Mutating a minibinder against a phage tail terminator-like protein

The target is a phage tail terminator-like protein from Pseudovibrio.

Target sequence: MSENSIYMALGEHLQTLTLPPIIEGIVWAGYPTGAQPENYLYVQMLPNNPVTNSVGGTGGQLRGLWQVDVVLLRAPDKGPYEAREVAEAIRRHYSGQKLYRDGRQIIIPSIPTIAPPLIEGAYITVPVTIEYQSPIYEA

Starting binder sequence: SELMERIRKVFEKAKEGYPDEEFVRNVEEFYRMILEVAGNLTSESLSEVFLKHSDRYGFVLYLPIYLEVKKAYDEYMEELRRQ

Co-folded model of the target and the binder:
């Protein structure tokens, strides 16, 4: 599936980031896992409706959101500021990127969005939303 | 080879702590499929093996393992390039 290639490209790119030391691992949405780390990135791809070029319906683009949530277990030295620093590293890693996989180009057309911290129980979550686009070519 | 030992460690870690015997068997099959191409392992052949495996067993469940293997492969190749 062409969305699978996009997922692989975005995931492979994330794996090139030197994780800030506070982050112990990455949790990929839909993956069954045993124990989760206390401080992690939670990653998902949220495809949107494709865009069809106006003339004859030929070509267009696949598009959606690559969401990377920074999840920290709160402590005196782990709060919203630390979570935002991690989010900034992710934003820099994806800003302006152009990735290629399986003959497909994936571009990051906008500066990724960092949302305000969400505090739920003992955890702080800072979502990083990365828009992506990938051209569709028809024979 | 050292690359194949790094890949083996990824697969051993992926199987640890899982009670689901079917998942473990499918992970072991993925590893065996990589061994079949070990003599010519490239980014492309690794990707092809994963996609062939995913056609049968599902994409989402095994994607994290593929990503860890790909990371190990890329790190190893970068080390060789620096020599």
């Amino acid at each position: 599936m062409s969305e699978n290639s996009i997922y692989m490209a975005l995931g492979e790119h994330l794996q090139t980031l030197t994780l800030p030391p506070i982050i112990e691992g990455i949790v990929w949405a839909g993956y069954p896992t045993g124990a989760q780390p206390e401080n992690y990135l939670y990653v998902q791809m949220l495809p949107n409706n494709p865009v069809t070029n106006s003339v004859g319906g030929t070509g267009g683009q696949l598009r959606g959101l690559w969401q990377v949530d920074v999840v920290l277990l709160r402590a005196p030295d782990k709060g919203p500021y630390e979570a935002r620093e991690v989010a900034e590293a992710i934003r820099r890693h994806y800003s302006g990127q152009k990735l290629y996989r399986d003959g497909r180009q994936i571009i990051i057309p906008s500066i990724p969005t960092i949302a305000p911290p969400l505090i739920e129980g003992a955890y702080i979550t800072v979502p990083v939303t990365i828009e992506y686009q990938s051209p569709i070519y028809e024979a | 080879s050292e690359l194949m030992e790094r890949i083996r460690k990824v697969f051993e870690k992926a199987k640890e702590g899982y009670p689901d015997e079917e998942f473990v068997r499918n992970v072991e099959e993925f590893y065996r499929m990589i061994l079949e191409v070990a003599g010519n392992l490239t980014s492309e052949s690794l990707s092809e093996v994963f996609l062939k495996h995913s056609d049968r067993y599902g994409f989402v469940l095994y994607l994290p393992i593929y990503l860890e293997v790909k990371k190990a492969y890329d790190e190893y190749m970068e080390e060789l390039r620096r020599q």

All structures and binding effects described here are computed predictions, not measurements.

1. Binder F23, in helix 2, has no steady target contact. Does F23M reduce affinity? No, predicted affinity increases, and this variant becomes the parent, the design that further mutations build on. M23 rests against target Y31, which may outweigh the loss of binder Y18's hydrogen bond to the target P32 backbone.

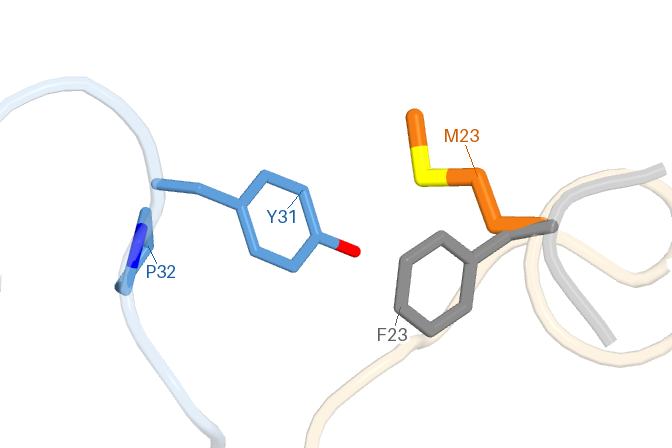
F23M near target Y31 and P32, with the old side chain gray, the new one orange and target residues blue. Dashes in these pictures mark polar contacts in a single prediction; some don't hold up in repeat predictions, and the text doesn't count them.

2. Binder F50 and L51 touch target M8, L61 touches target Y31, and E68 hydrogen-bonds to target Q15. Does binding rise after F50R, L51A, L61M and E68R? No, predicted binding falls sharply, and the parent stays. No reliable bound structure emerges. Losing nonpolar cover over M8 is one possible cause.

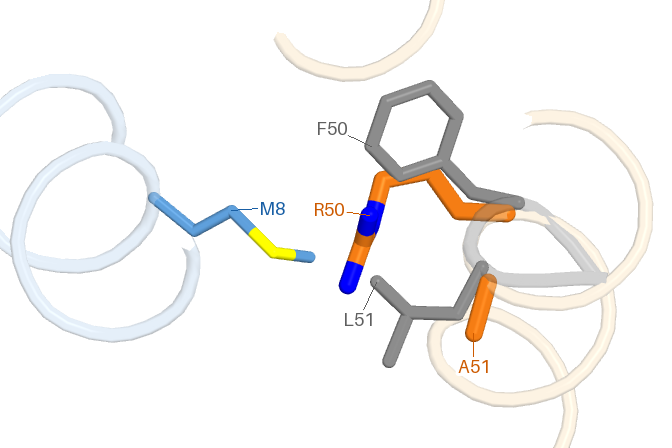
F50R and L51A, overlaid on the parent's pose, near target M8.

3. Binder L61, L63, P64 and K71 contact target Y31, Y7, W28 and Q15, respectively. How would a version carrying L61E, L63K, P64A and K71G compare with the parent? Its predicted affinity is far lower. Its placement is uncertain; added charges and shortened side chains may both disrupt packing.

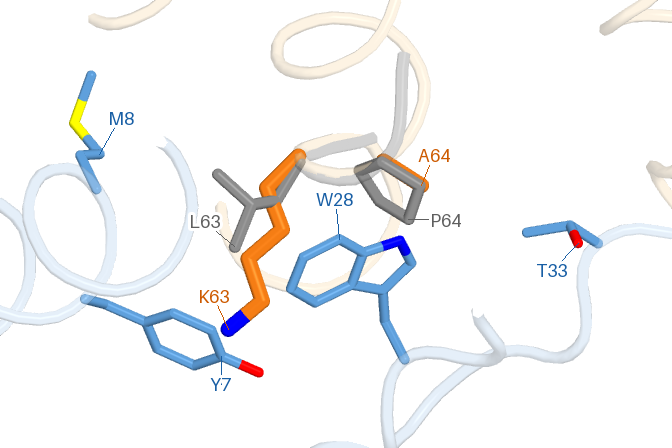
L63K and P64A, overlaid on the parent's pose, near target Y7, M8, W28 and T33.

4. Binder G17, in helix 1, shares a backbone hydrogen bond with target G34. How does G17R alter the interaction? The modelled interaction is diminished. R17 only grazes the target loop at P32, T33 and G34, and binder E68 loses its bond to target Q15. In this parent, arginine seems to cost bonds without replacing them.

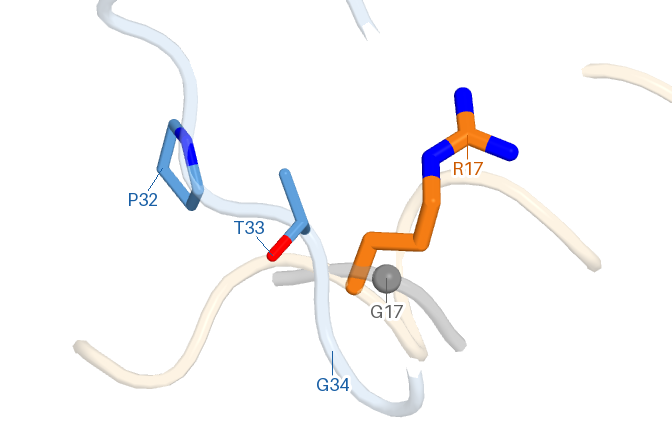
G17R near target P32, T33 and G34.

5. Binder L67, in helix 4, nestles among target G11, E12, Q15 and W28. Is the L67I variant worse at binding than the parent? Yes, it is predicted to be far worse, with no dependable bound arrangement. Isoleucine branches closer to the backbone, so this site probably needs leucine's shape as well as its hydrophobicity.

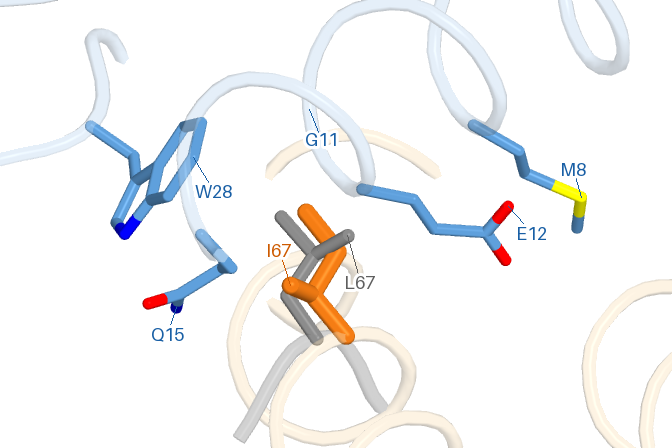
L67I near target M8, G11, E12, Q15 and W28.

6. Binder L61 touches target Y31, L63 touches target Y7, and E68 bonds to target Q15. Binder Y66 lies against target M8 and E12 and hydrogen-bonds to E12 and R101. Do L61K, L63F, Y66K and E68D leave binding better or worse? Much worse, by prediction. The complex is unresolved; losing the tyrosine is a plausible cause, though this round cannot isolate it.

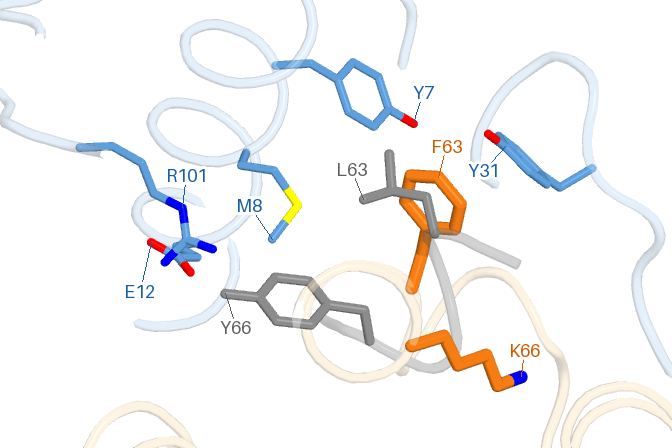
L63F and Y66K near target Y7, M8, E12, Y31 and R101.

7. Binder P64, early in helix 4, presses against target W28. Does P64G reduce affinity? No, predicted affinity increases greatly, making this the parent. G64 only brushes target W28 and Y31, but binder E68 gains a hydrogen bond to W28. Binder L63 trades target Y7 for M45, and binder L67 loses its packing against target Q15. Removing the rigid proline ring may let the helix settle more favorably.

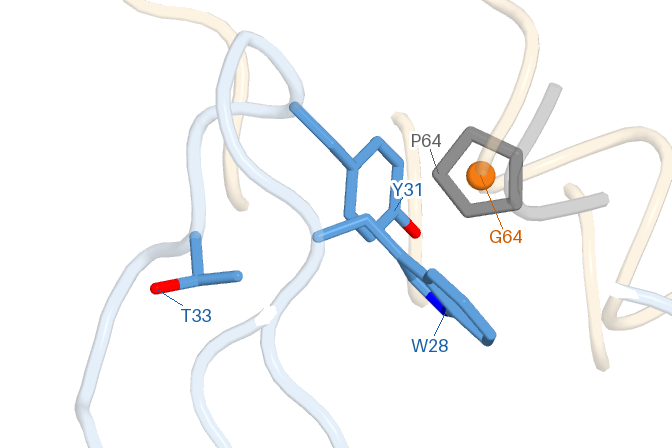
P64G near target W28, Y31 and T33.

8. Binder Y66 still contacts target M8 and hydrogen-bonds to target E12 and R101. Does binding rise after Y66F? No, computed binding falls steeply, and the binder cannot be placed reliably. Phenylalanine keeps the ring and lacks only the hydroxyl, suggesting that the bonds to these charged residues anchor the interface.

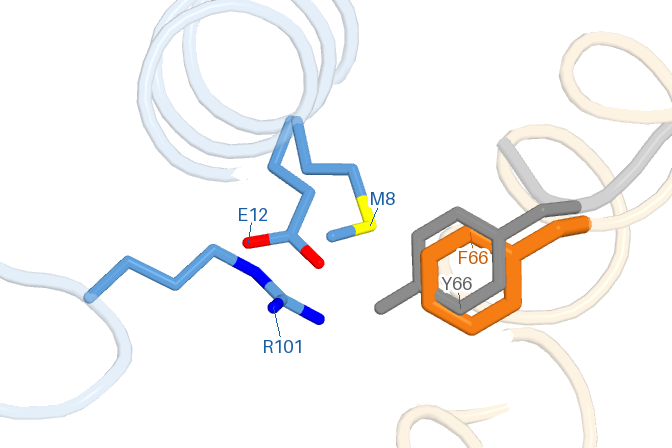
Y66F near target M8, E12 and R101.

9. Binder G17 now skims target P32, T33 and G34, and L61 skims target G30 and Y31. Binder M23 and L35 have no steady target contact. How would a version with G17R, M23F, L35E and L61K compare? Its predicted affinity is higher, and all four mutations carry forward. R17 hydrogen-bonds to the target A35 backbone and lies against A35 and P37, while the restored F23 meets target Y31 and P32. K61 remains marginal, and E35 makes no steady contact. Binder Y18 gains target G34, D20 gains target P32, and G64 forms a backbone hydrogen bond to target Y31. The contrast with rounds 1 and 4 suggests that positions 17 and 23 depend on their surroundings, perhaps including G64, but this round credits no single mutation.

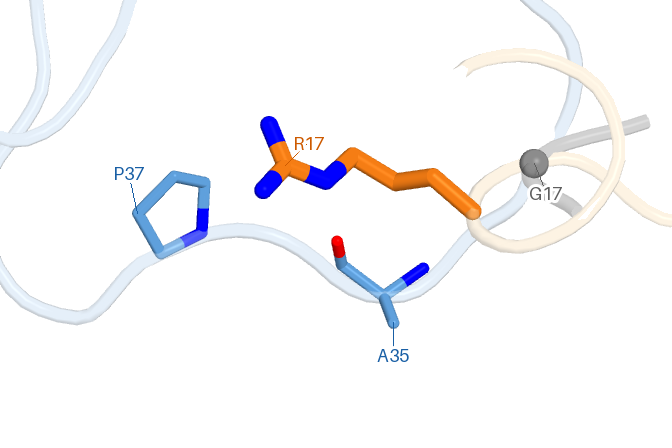
G17R near target A35 and P37, with the previous binder overlaid on the new pose.

10. Binder F59 covers target N4, Y7 and M8, and I65 touches and bonds to target Y31. Binder Y66 bonds to target E12 and R101, and E68 to target Q15 and W28. How do F59A, I65V, Y66Q and E68R alter the interaction? It is predicted to be greatly diminished. No trustworthy pose results, plausibly because two aromatic rings and a bonding carboxylate disappear together.

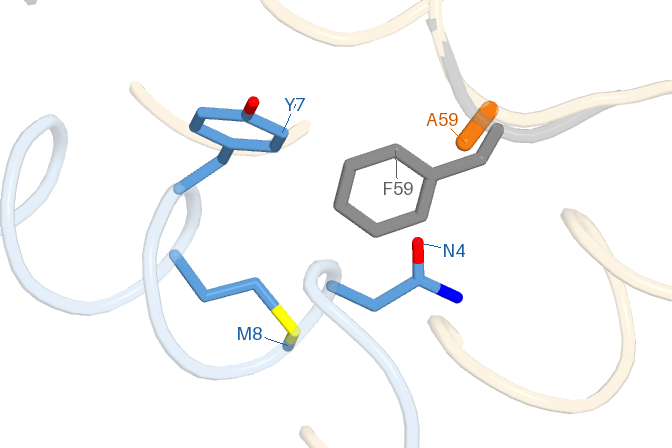
F59A, overlaid on the parent's pose, near target N4, Y7 and M8.

11. Binder K61, in a loop, lightly touches target G30 and Y31. Is the K61L variant worse at binding than the parent? Yes, it is modelled as worse. Leucine packs against both residues and adds a backbone hydrogen bond to Y31, so the local contacts do not explain the decline. Binder R17 loses its packing against target A35, which might contribute.

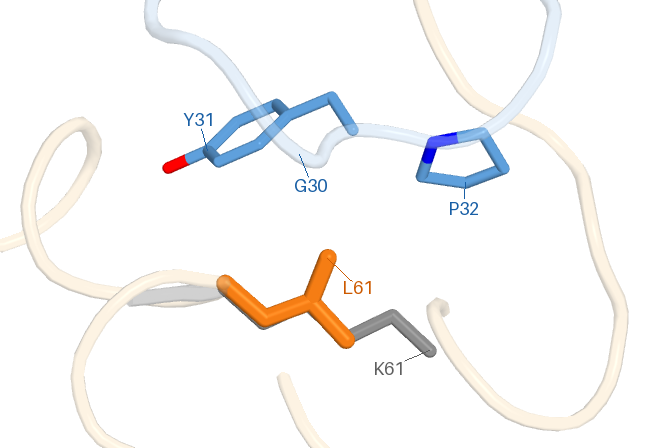
K61L near target G30, Y31 and P32.

12. Binder R17 holds target A35 and P37, D20 touches target P32, F59 covers target N4, Y7 and M8, and E68 bonds to target Q15 and W28. Do R17F, D20I, F59M and E68M leave binding better or worse? Predicted binding is far worse, with no clear docking position. Nonpolar replacements cannot reproduce the side-chain hydrogen bonds, which may be part of the cause.

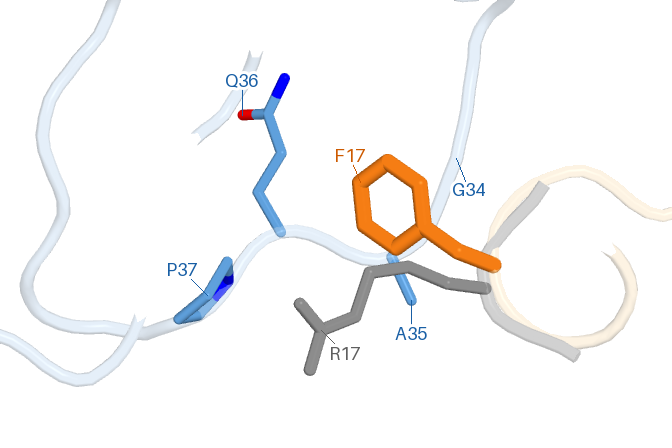
R17F, overlaid on the parent's pose, near target G34, A35, Q36 and P37.

13. Binder Y18, in a loop, lies across target Y31, P32 and G34. Does Y18A reduce affinity? Yes, predicted affinity decreases. A18 has no steady contact, and binder R17 exchanges its hold on target A35 for a backbone bond to G34. Binder P19 and V60 pick up target P32 and G30, respectively, apparently too little to replace the ring.

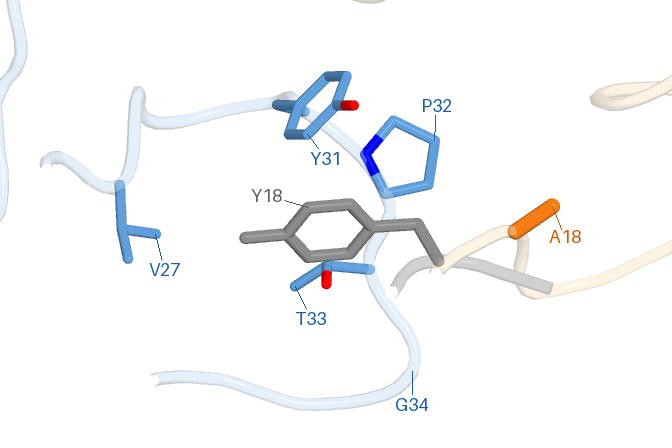
Y18A near target V27, Y31, P32, T33 and G34.

14. Binder E68, in helix 4, hydrogen-bonds to target Q15 and W28. Does binding rise after E68R? No, it is predicted to fall sharply. R68 merely grazes target Q15 and I26, binder R17 loses its backbone-to-backbone bond with target A35, and binder D20 leaves target P32. Arginine's side chain cannot accept hydrogen bonds as glutamate's does, a likely reason for the drop.

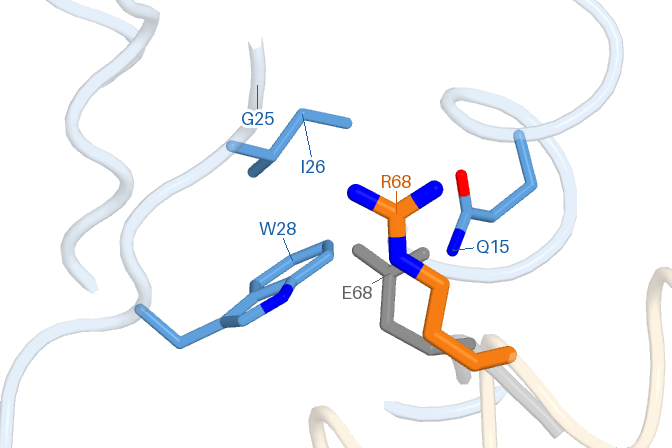
E68R near target Q15, G25, I26 and W28.

15. Binder R17 grips target A35 and P37, Y18 covers target Y31, P32 and G34, K61 skims target G30 and Y31, and G64 bonds to target Y31. How would a version with R17G, Y18F, K61V and G64M compare? Its expected affinity is much lower. G17 bonds to the target G34 backbone, F18 and V61 touch target P32, and M64 meets target W28 and Y31. Binder V60 gains target G30, but D20 loses target P32 and L63 loses target M8 and M45. Bulk at position 64 may displace the helix, though the other mutations could also be responsible.

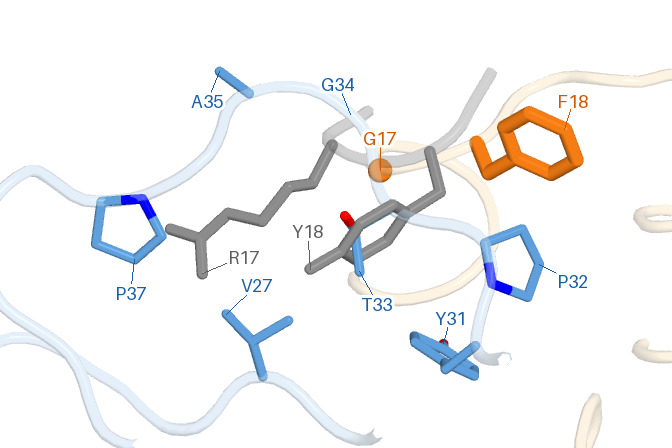
Y18F and R17G near target V27, Y31, P32, T33, G34, A35 and P37.

16. Binder R17 holds target A35 and P37, F50 touches target M8, F59 covers target N4, Y7 and M8, and E68 bonds to target Q15 and W28. How do R17V, F50Y, F59W and E68R alter the interaction? The computed interaction is greatly diminished, leaving no credible pose. E68R is damaging alone, so the larger aromatic side chains cannot be judged separately.

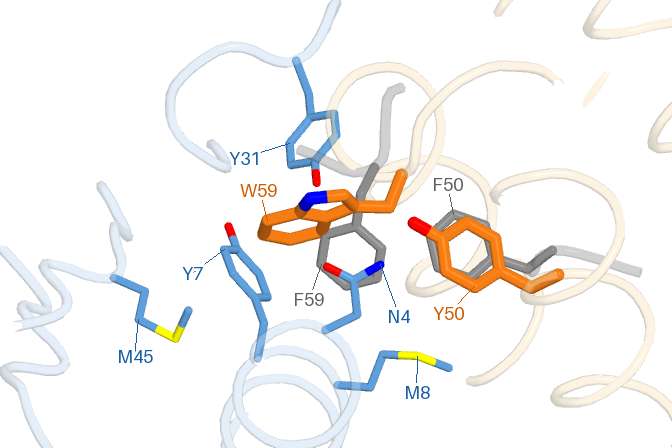
F59W and F50Y near target N4, Y7, M8, Y31 and M45.

The best design comes from round 9 and differs from the start by G17R, L35E, L61K and P64G. It is predicted to bind far better than the start, with a confidently modelled interface.

Final binder sequence: SELMERIRKVFEKAKERYPDEEFVRNVEEFYRMIEEVAGNLTSESLSEVFLKHSDRYGFVKYLGIYLEVKKAYDEYMEELRRQ

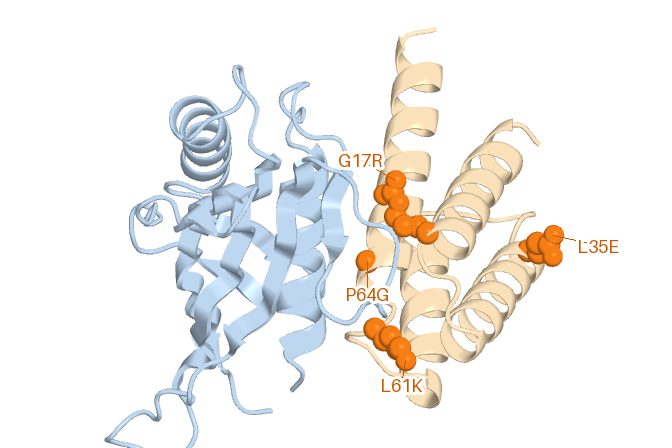
The final complex, with the target pale blue, the binder pale orange and side chains that differ from the start as orange spheres.

The predictions favor a binder anchored by helix 4: tyrosine at 66 to bond with target E12 and R101, leucine at 67 to fit against target G11, E12 and W28, and glutamate at 68 to bond with target Q15 and W28. Glycine is preferred at 64. Nonpolar binder residues F50, L51, F59 and L63 surround target M8, although none is tested alone.

Along the target loop from G30 to P37, the predictions favor tyrosine over alanine at binder position 18 and lysine over leucine at 61. Arginine at 17 engages this loop in the final design but is unfavorable in an earlier parent. The changes to avoid are removing the hydroxyl at 66, moving the branch point at 67, reversing the charge at 68 and stripping the ring from 18.